# Mutating a nanobody against a ribonuclease P protein

The target was the protein component of ribonuclease P from Bacillota.

Target sequence: MKKIEIIKSSREYTEIINNSKSKKSKYFSIYYRKNNDSNRYGITVPKKTGTAVTRNKIKRRIKNIIDNNKKVVHNGYDYVIIIKKGILDLTYKEIENELLKLMSIGDKFETK

Starting nanobody, numbered sequentially along the chain: QVQLQESGGGLVQAGGSLRLSCAASGSISSIFSTGWYRQAPGKEREFVATITSGGTTKYADSVKGRFTISRDNAKNTVYLQMNSLKPEDTAVYYCAVVRFRGDGGDYLEEYWGQGTQVTVSS

Here is the predicted structure of the unmutated complex.
């Protein structure tokens, strides 16, 4: 994931949430906002999900899934991805499947 | 840090109404959501309602249609309007704020108020 693709400030996360639509599952809340440019990503793990080591591992897995699947992820959006505790019960492949159900082309985002 | 000031609790007759307030100050530019939770004697704390900074609301099934959460952005205050109160709504009500923290907002952190007592008499 390139530096330009990373949302860097907690204020910007909030700004995106304020102006976004969302899709939710048992494992994720994904907020998305049209930006008419290249995709940007913010990945947030609740502190109570686990240790910093565990949270950083989860973030690395999500980043890697996005990097490996850019062809099928909707373009032209800012994404804030909020991880839910249920993710601890999933393997890498299960996480990939669940994330792509919410982010892939062929599942339409709300436009209004 | 975030400081929370709760108010509006008290004693009310069944069928009555109360409005709880949660005023937030400090590091409030990175708030994700504010919510209300309650704990009755001898029970675990339970979710009541939440509102995101973008205005999306969620309610516990037990309070839907009776309680309304709202936000006044100018005052940095979240309200819980409680109507048609029942004795089973008797509890200590807690305000909680969740904000983005860390480098680039990489985790969420919770801040809790001290609680305010709501007592509904029959």
């Amino acid at each position: 994931m390139k530096k330009i693709e990373i949302i860097k400030s907690s204020r910007e996360y909030t700004e995106i949430i304020n102006n976004s639509k969302s899709k939710k599952s048992k494992y994720f809340s994904i907020y998305y906002r049209k930006n008419n440019d290249s995709n940007r990503y913010g990945i947030t793990v609740p502190k109570k999900t686990g240790t910093a080591v565990t949270r950083n591992k989860i973030k690395r897995r999500i980043k890697n899934i996005i990097d490996n699947n850019k062809k099928v992820v909707h373009n032209g959006y800012d994404y804030v991805i909020i991880i839910k505790k249920g993710i601890l019960d999933l393997t890498y492949k299960e996480i990939e499947n669940e994330l792509l159900k919410l982010m892939s082309i062929g599942d339409k985002f709300e436009t209004k | 840090q975030v400081q929370l000031q709760e108010s509006g609790g008290g004693l009310v007759q069944a069928g009555g109404s109360l409005r709880l307030s949660c005023a937030a100050s400090g590091s409030i530019s990175s708030i994700f959501s504010t919510g209300w939770y309650r704990q009755a004697p001898g029970k675990e704390r339970e979710f009541v309602a939440t509102i995101t900074s973008g205005g999306t609301t969620k309610y516990a099934d037990s309070v839907k249609g009776r309680f309304t959460i709202s936000r006044d952005n100018a005052k940095n205050t979240v309200y819980l309007q409680m109507n048609s109160l029942k004795p089973e709504d008797t509890a200590v009500y807690y305000c909680a704020v969740v904000r983005f923290r860390g480098d680039g907002g990489d985790y969420l952190e919770e801040y809790w108020g001290q609680g305010t007592q709501v007592t509904v008499s029959s």

All structures and effects on binding below were estimated by computation, and none was tested experimentally.

## Step 1: S30R

The CDR1 mutation S30R in the binder was predicted to weaken binding. S30 had rested against target S10 and made a backbone hydrogen bond to T14, both on one helix. With arginine, the binder could not be placed reliably. A long positive side chain may have been unwelcome near target R11. The starting design remained the template.

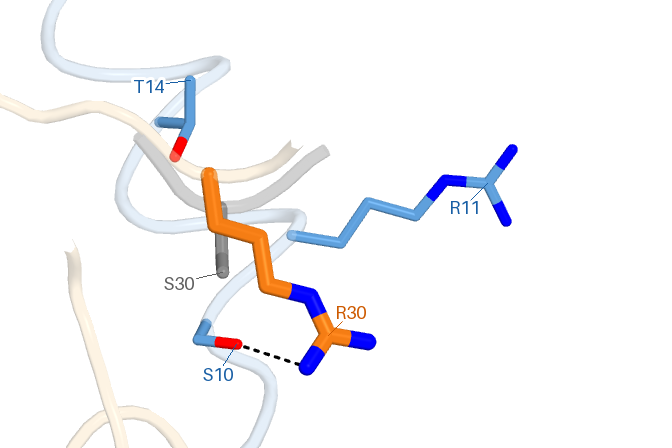
S30R near target S10, R11 and T14, with the old side chain gray, the new one orange and target residues blue. Here and below, any dashes link polar atoms that lie close in one sampled model; the text goes by what most predictions agree on, which may be fewer bonds.

## Step 2: G54I

Relative to the template, G54I made the nanobody a poorer binder in the prediction. The backbone of G54, in CDR2, had hydrogen-bonded to target N18, and the mutant had no dependable bound structure. Glycine permits tight turns and close approaches, either of which a branched side chain could have obstructed. The mutation was dropped.

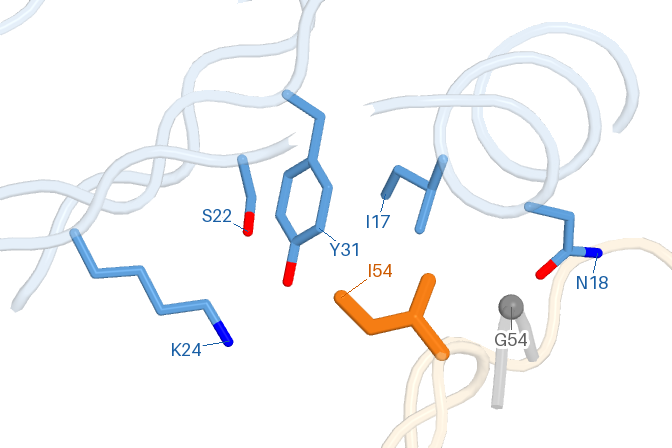
G54I with target I17, N18, S22, K24 and Y31.

## Step 3: E109R

Carrying E109R, the binder was expected to bind more weakly than the template. E109, in CDR3, had only grazed target K47, yet the mutant's position on the target became uncertain. Reversing the charge beside a lysine plausibly turned attraction into repulsion. E109 stayed.

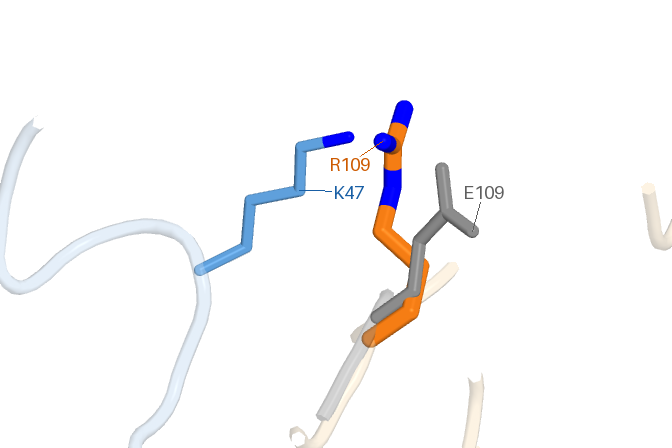
E109R beside target K47.

## Step 4: G104E

What G104E did to modeled binding was weaken it. G104, in CDR3, had used its backbone to hydrogen-bond with the backbone of target K8 and with Y13. Glutamate gave no trustworthy complex, perhaps because the loop needed glycine's flexibility to make that approach. The template was unchanged.

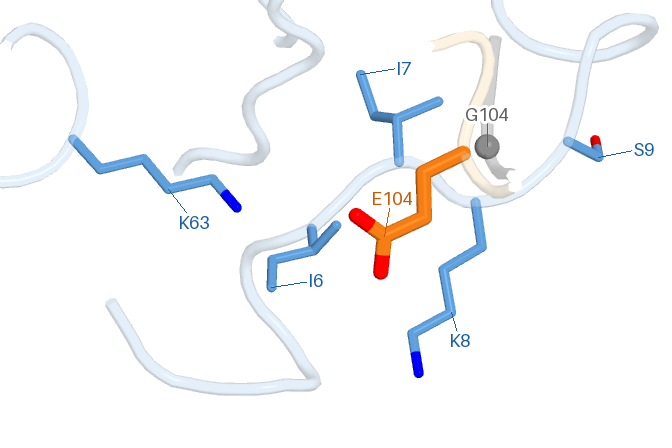
G104E with target I6, I7, K8, S9 and K63.

## Step 5: G105L

Applied to this binder, G105L was predicted to be detrimental. G105 had anchored CDR3 through a backbone hydrogen bond to T44, on a target strand. No convincing arrangement emerged with leucine, suggesting that this part of the loop had little room for a side chain. Glycine was kept.

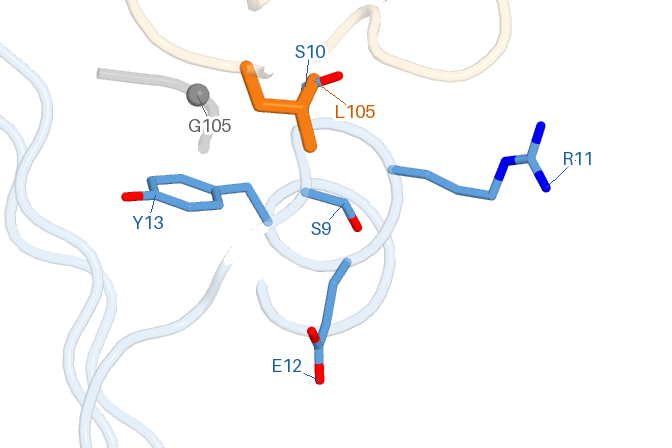
G105L laid onto the earlier design's pose, near target S9, S10, R11, E12 and Y13.

## Step 6: G54L

When G54L was introduced into the template, predicted binding was weakened. The glycine backbone had bonded to target N18, whereas the leucine variant, like the isoleucine one, could not be positioned with confidence. Moving the branch farther from the backbone did not help, which pointed to bulk or lost flexibility. The mutation was discarded.

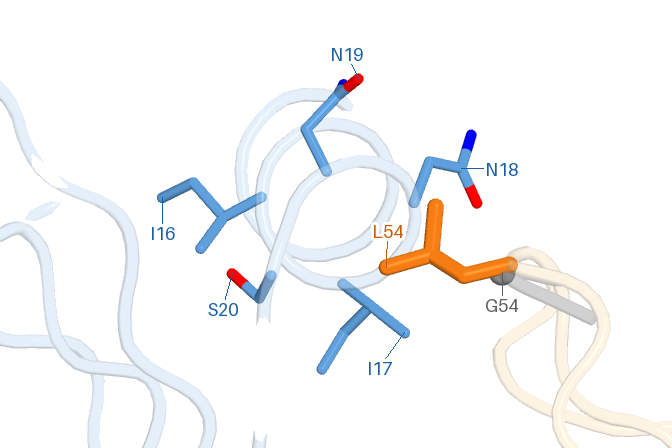
G54L laid onto the earlier design's pose, near target I16, I17, N18, N19 and S20.

## Step 7: S30Y

In CDR1, S30Y left computed binding about as it was. Tyrosine kept serine's contact with target S10 and also lay against R11, but the backbone hydrogen bond to T14 disappeared. Binder I31 lost its own bond to T14, and binder D106 no longer pressed against target K59. The ring's added contact may have offset these losses. The template was retained.

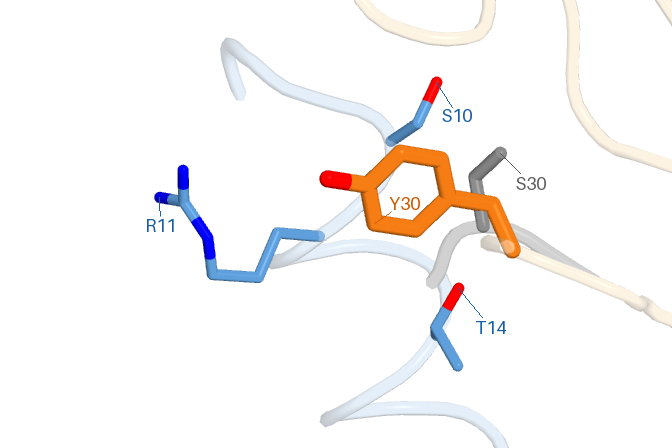
S30Y with target S10, R11 and T14.

## Step 8: S30L

Relative to the template, S30L gave a poorer predicted binder. Serine had touched target S10 and bonded to T14, while leucine left the binding mode unresolved. Size alone could not explain this, since the larger tyrosine had been tolerated. Serine and tyrosine share a hydroxyl, but no contact showed that it mattered. S30 stayed.

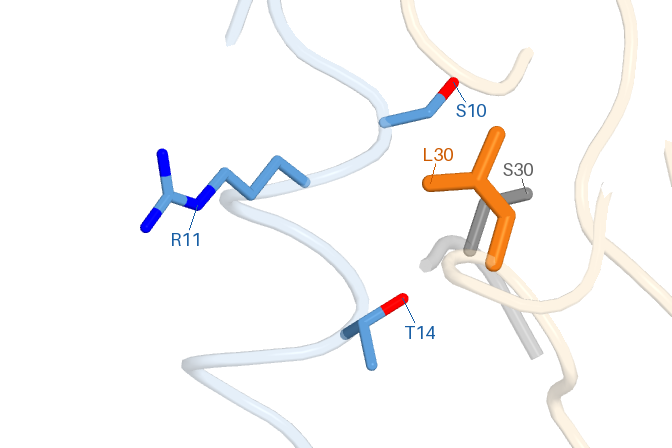
S30L with target S10, R11 and T14.

## Step 9: T50E

Carrying T50E, the binder was predicted to bind more strongly than the template. Neither threonine nor glutamate at this CDR2 position contacted the target consistently, and the only gain lay elsewhere, where binder E109 settled against target K47. The contacts did not explain the result, although extra negative charge may have suited this lysine-rich target. The mutant became the template.

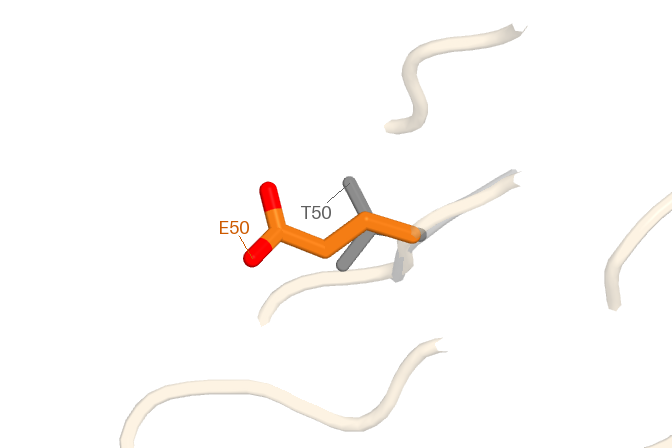
T50E, with no target residue close enough to be drawn.

## Step 10: G54L

What G54L did to predicted binding, now alongside E50, was weaken it sharply. G54 still made its backbone hydrogen bond to target N18, and leucine again yielded no reliable complex. The apparent need for a small, flexible residue thus persisted in the new template, which kept its glycine.

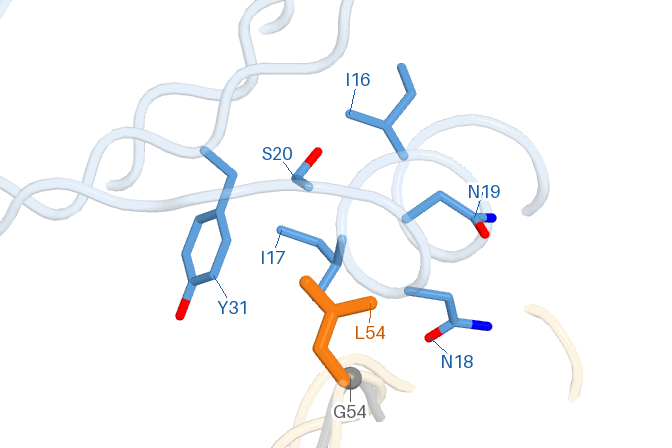
G54L laid onto the earlier design's pose, near target I16, I17, N18, N19, S20 and Y31.

## Step 11: L108H

Applied to this binder, L108H was predicted to be highly beneficial. L108, in CDR3, had lain against target T44 and P46 and formed backbone-to-backbone hydrogen bonds with V45 and K47. Histidine preserved all of this and extended the packing to V45 and I82. It also added hydrogen bonds to T44, including one from its backbone, and to the backbone of I83. A compact ring with polar nitrogens seemed well matched to a site mixing nonpolar surface with hydrogen-bonding groups.

The wider interface shifted too. Binder E50 formed a salt bridge with target K24, framework F47 came against the same lysine, and framework E44 paired with target K26. Binder S30 and I31 lost their bonds to T14, and S30 left S10. The mutation was carried forward.

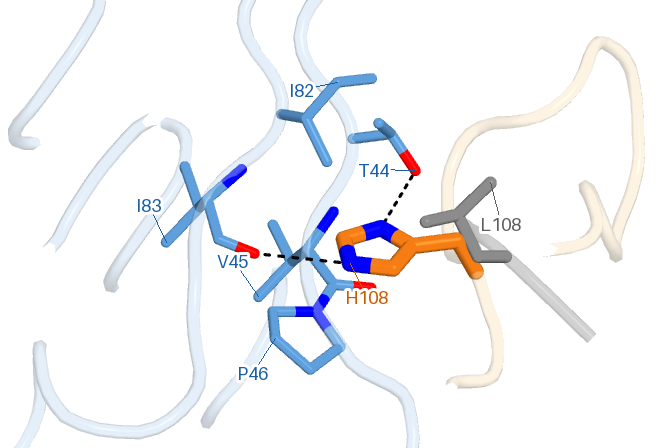
L108H with target T44, V45, P46, I82 and I83.

## Step 12: H108Y

When H108Y was introduced into the template, modeled binding was greatly weakened. Tyrosine retained histidine's packing and its bonds to the backbone of target V45, K47 and I83, but lost the hydrogen bonds to T44. Binder E50 also drew away from target Y31. New contacts from binder Y107 to V45 and from binder E110 to K48 did not compensate. Leucine had lacked the T44 bonds as well, suggesting that they mattered more than having a ring. H108 stayed.

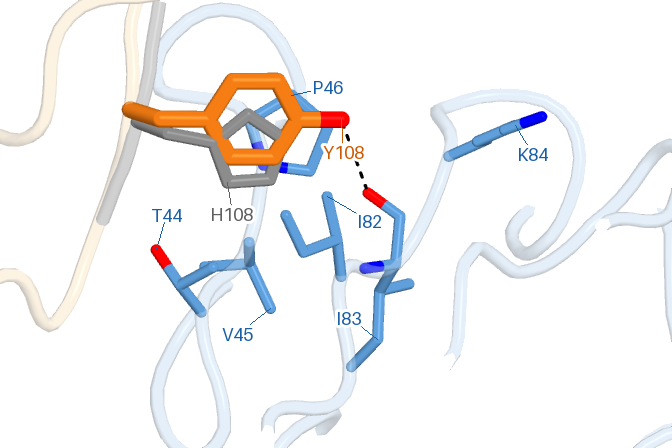
H108Y with target T44, V45, P46, I82, I83 and K84.

## Step 13: E110Y

The CDR3 mutation E110Y severely weakened computed binding. E110 had formed a salt bridge with target K48 in the starting design, but in this template it merely brushed I83 and K84. The tyrosine variant had no credible bound arrangement. Such light contacts hardly explained the loss, though removing an acid near lysines or adding a bulky ring may have contributed. The mutation was dropped.

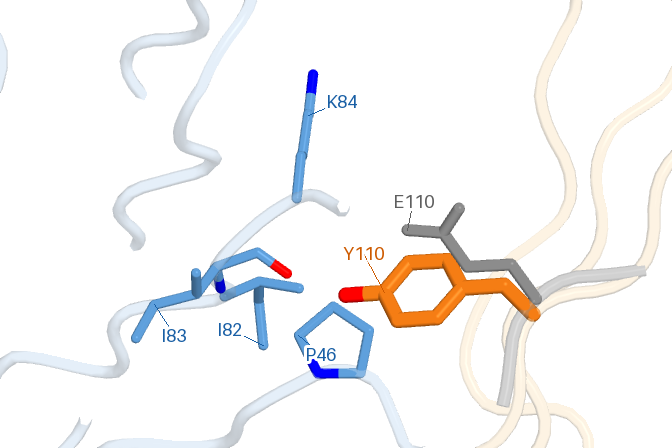
E110Y laid onto the earlier design's pose, near target P46, I82, I83 and K84.

## Step 14: R101V

Relative to the template, R101V made a much better binder in the model. R101, in CDR3, had no persistent target contact, and valine only skimmed target K47. The loop around it changed more. Binder D103 took over from G104 in hydrogen-bonding to target S10, and binder D106 gained a backbone bond to T44, while binder E109 lost its packing and salt bridge with K47. The benefit was probably indirect, from a better-seated loop or less positive charge facing a basic target. The mutant became the template.

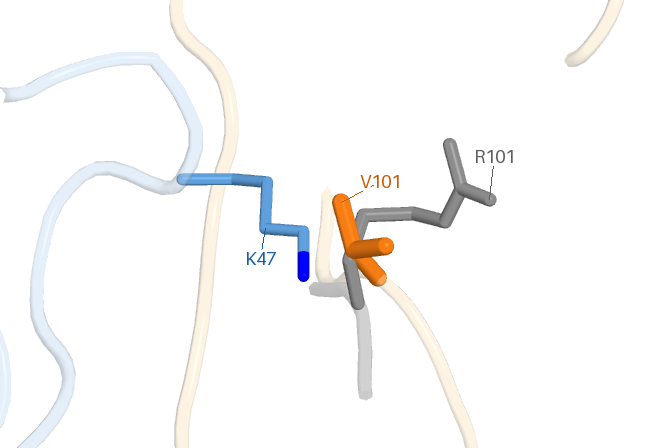
R101V beside target K47.

## Step 15: F32H

Carrying F32H, the binder was expected to bind far more weakly than the template. F32, in CDR1, had bridged target I17 on the helix and I82 on a strand. Histidine touched only I17, and binder K58 lost its packing against target K24. A smaller, polar ring was likely a poor partner for two isoleucines. F32 was kept.

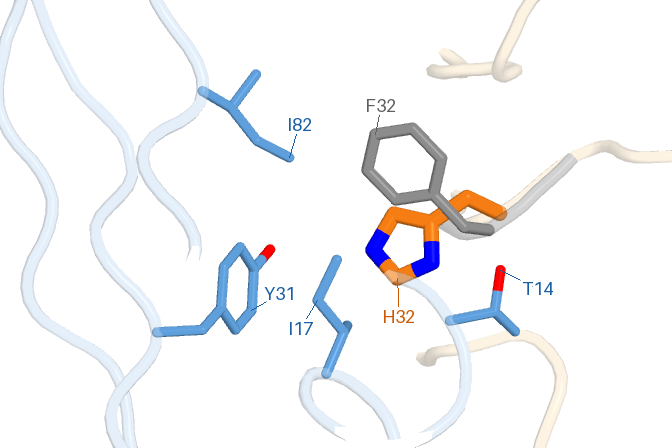
F32H with target T14, I17, Y31 and I82.

## Step 16: F32W

What F32W did to predicted binding was weaken it. Tryptophan kept phenylalanine's contacts with target I17 and I82, reached Y13, T14 and T44, and hydrogen-bonded to T14. Binder Y107 also gained contact with V45. However, binder E50 and K58 both stopped packing against target K24. The larger ring may have enriched its own site at the cost of shifting CDR2. The template was unchanged.

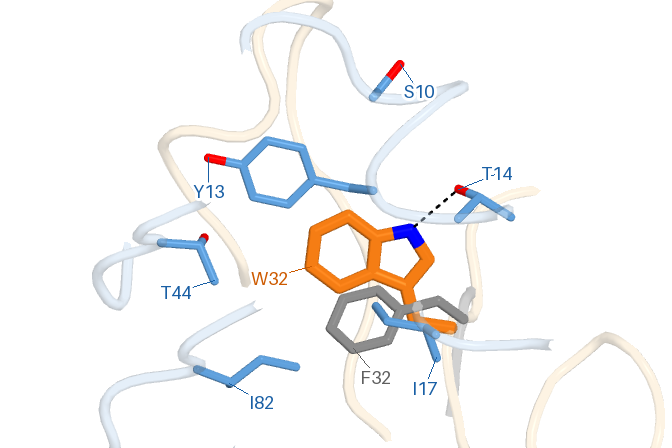
F32W with target S10, Y13, T14, I17, T44 and I82.

## Step 17: G105E

Applied to this binder, G105E was predicted to be detrimental. Glutamate preserved glycine's backbone bond to target T44 and leaned on S10 and Y13, while binder V101 moved against K47. But binder F100 lost contact with S10 and T44, and binder D103 lost its bond to the S10 backbone. The new side chain appeared to crowd its neighbors, consistent with the earlier leucine result. Glycine stayed.

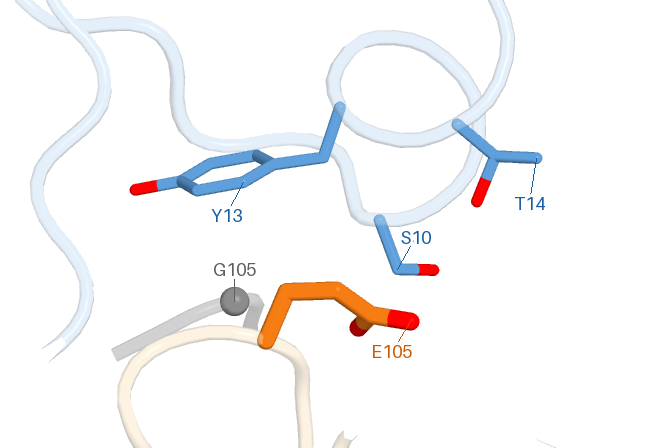
G105E with target S10, Y13 and T14.

## Step 18: F32L

When F32L was introduced into the template, computed binding was weakened. Leucine touched target T14 and I17 but no longer reached I82. Binder F100 lost contact with I17, and binder K58 lost its packing against S22 and K24. Hydrophobicity alone seemed insufficient, and since all three replacements here disturbed K58, phenylalanine's shape may have helped orient the binder. The mutation was discarded.

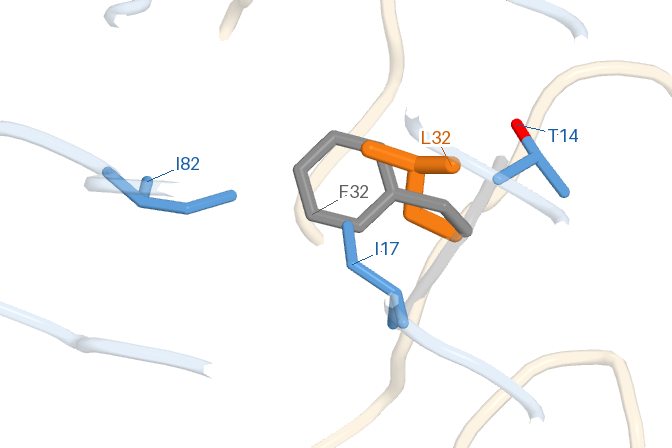
F32L with target T14, I17 and I82.

## Step 19: F100Q

The CDR3 mutation F100Q greatly weakened predicted binding. F100 had nestled among target S10, Y13, I17 and T44. Glutamine reached only S10, touching it and hydrogen-bonding to its backbone. Binder F32 gained contact with Y13 and binder Y107 with V45, while binder K58 again lost its packing against K24. The polar bond apparently could not replace a ring covering this largely nonpolar patch. F100 stayed.

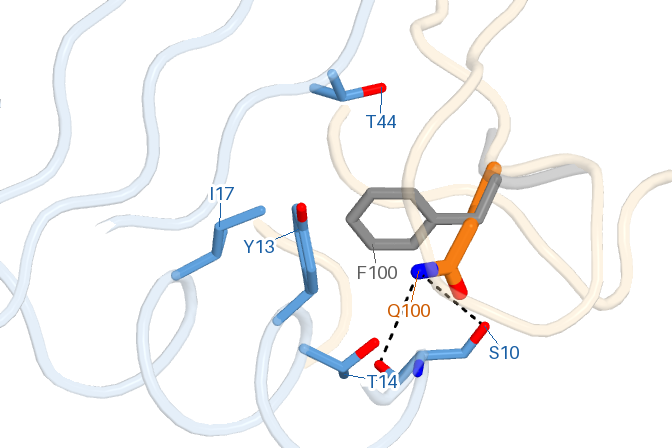
F100Q with target S10, Y13, T14, I17 and T44.

## The final design

The best design carried T50E, R101V and L108H and was predicted to bind far better than the start, with a confidently modeled interface.

Final sequence: QVQLQESGGGLVQAGGSLRLSCAASGSISSIFSTGWYRQAPGKEREFVAEITSGGTTKYADSVKGRFTISRDNAKNTVYLQMNSLKPEDTAVYYCAVVRFVGDGGDYHEEYWGQGTQVTVSS

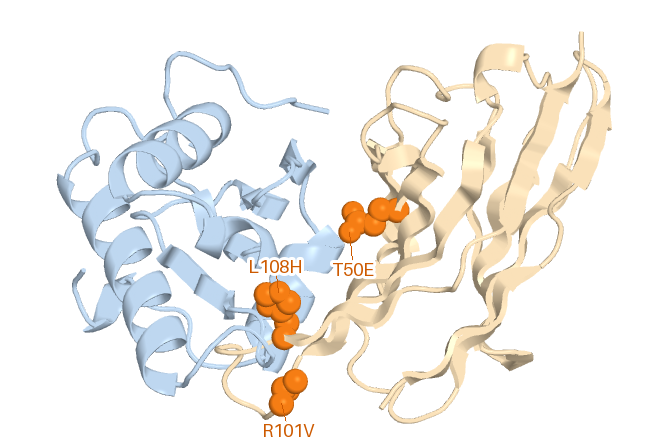
The whole final complex, with the target pale blue, the binder pale orange and side chains that differ from the start as orange spheres.

## What this target wants from a binder

The predictions favored a CDR3 whose backbone, from binder G105 to H108, hydrogen-bonded along target T44 to K47. Histidine did best at 108, combining close packing with polar bonds to T44. Binder F32 and F100 covered the nonpolar patch around target I17, and every replacement tried there lowered predicted binding, even one that reached more target residues.

CDR2 supplied a polar edge, with binder T52, S53, G54 and T56 bonding to target N18 and K58 resting against S22 and K24. Acidic residues suited the target's lysines: binder E50 paired with K24, and D106 with K59. Valine was preferred to arginine at binder position 101, despite making little contact.

The predictions argued against adding bulk at binder glycines 54, 104 and 105, placing arginine or leucine at 30, and exchanging E109 for arginine or E110 for tyrosine. Overall, they favored flexible turns, closely fitting rings and little extra positive charge.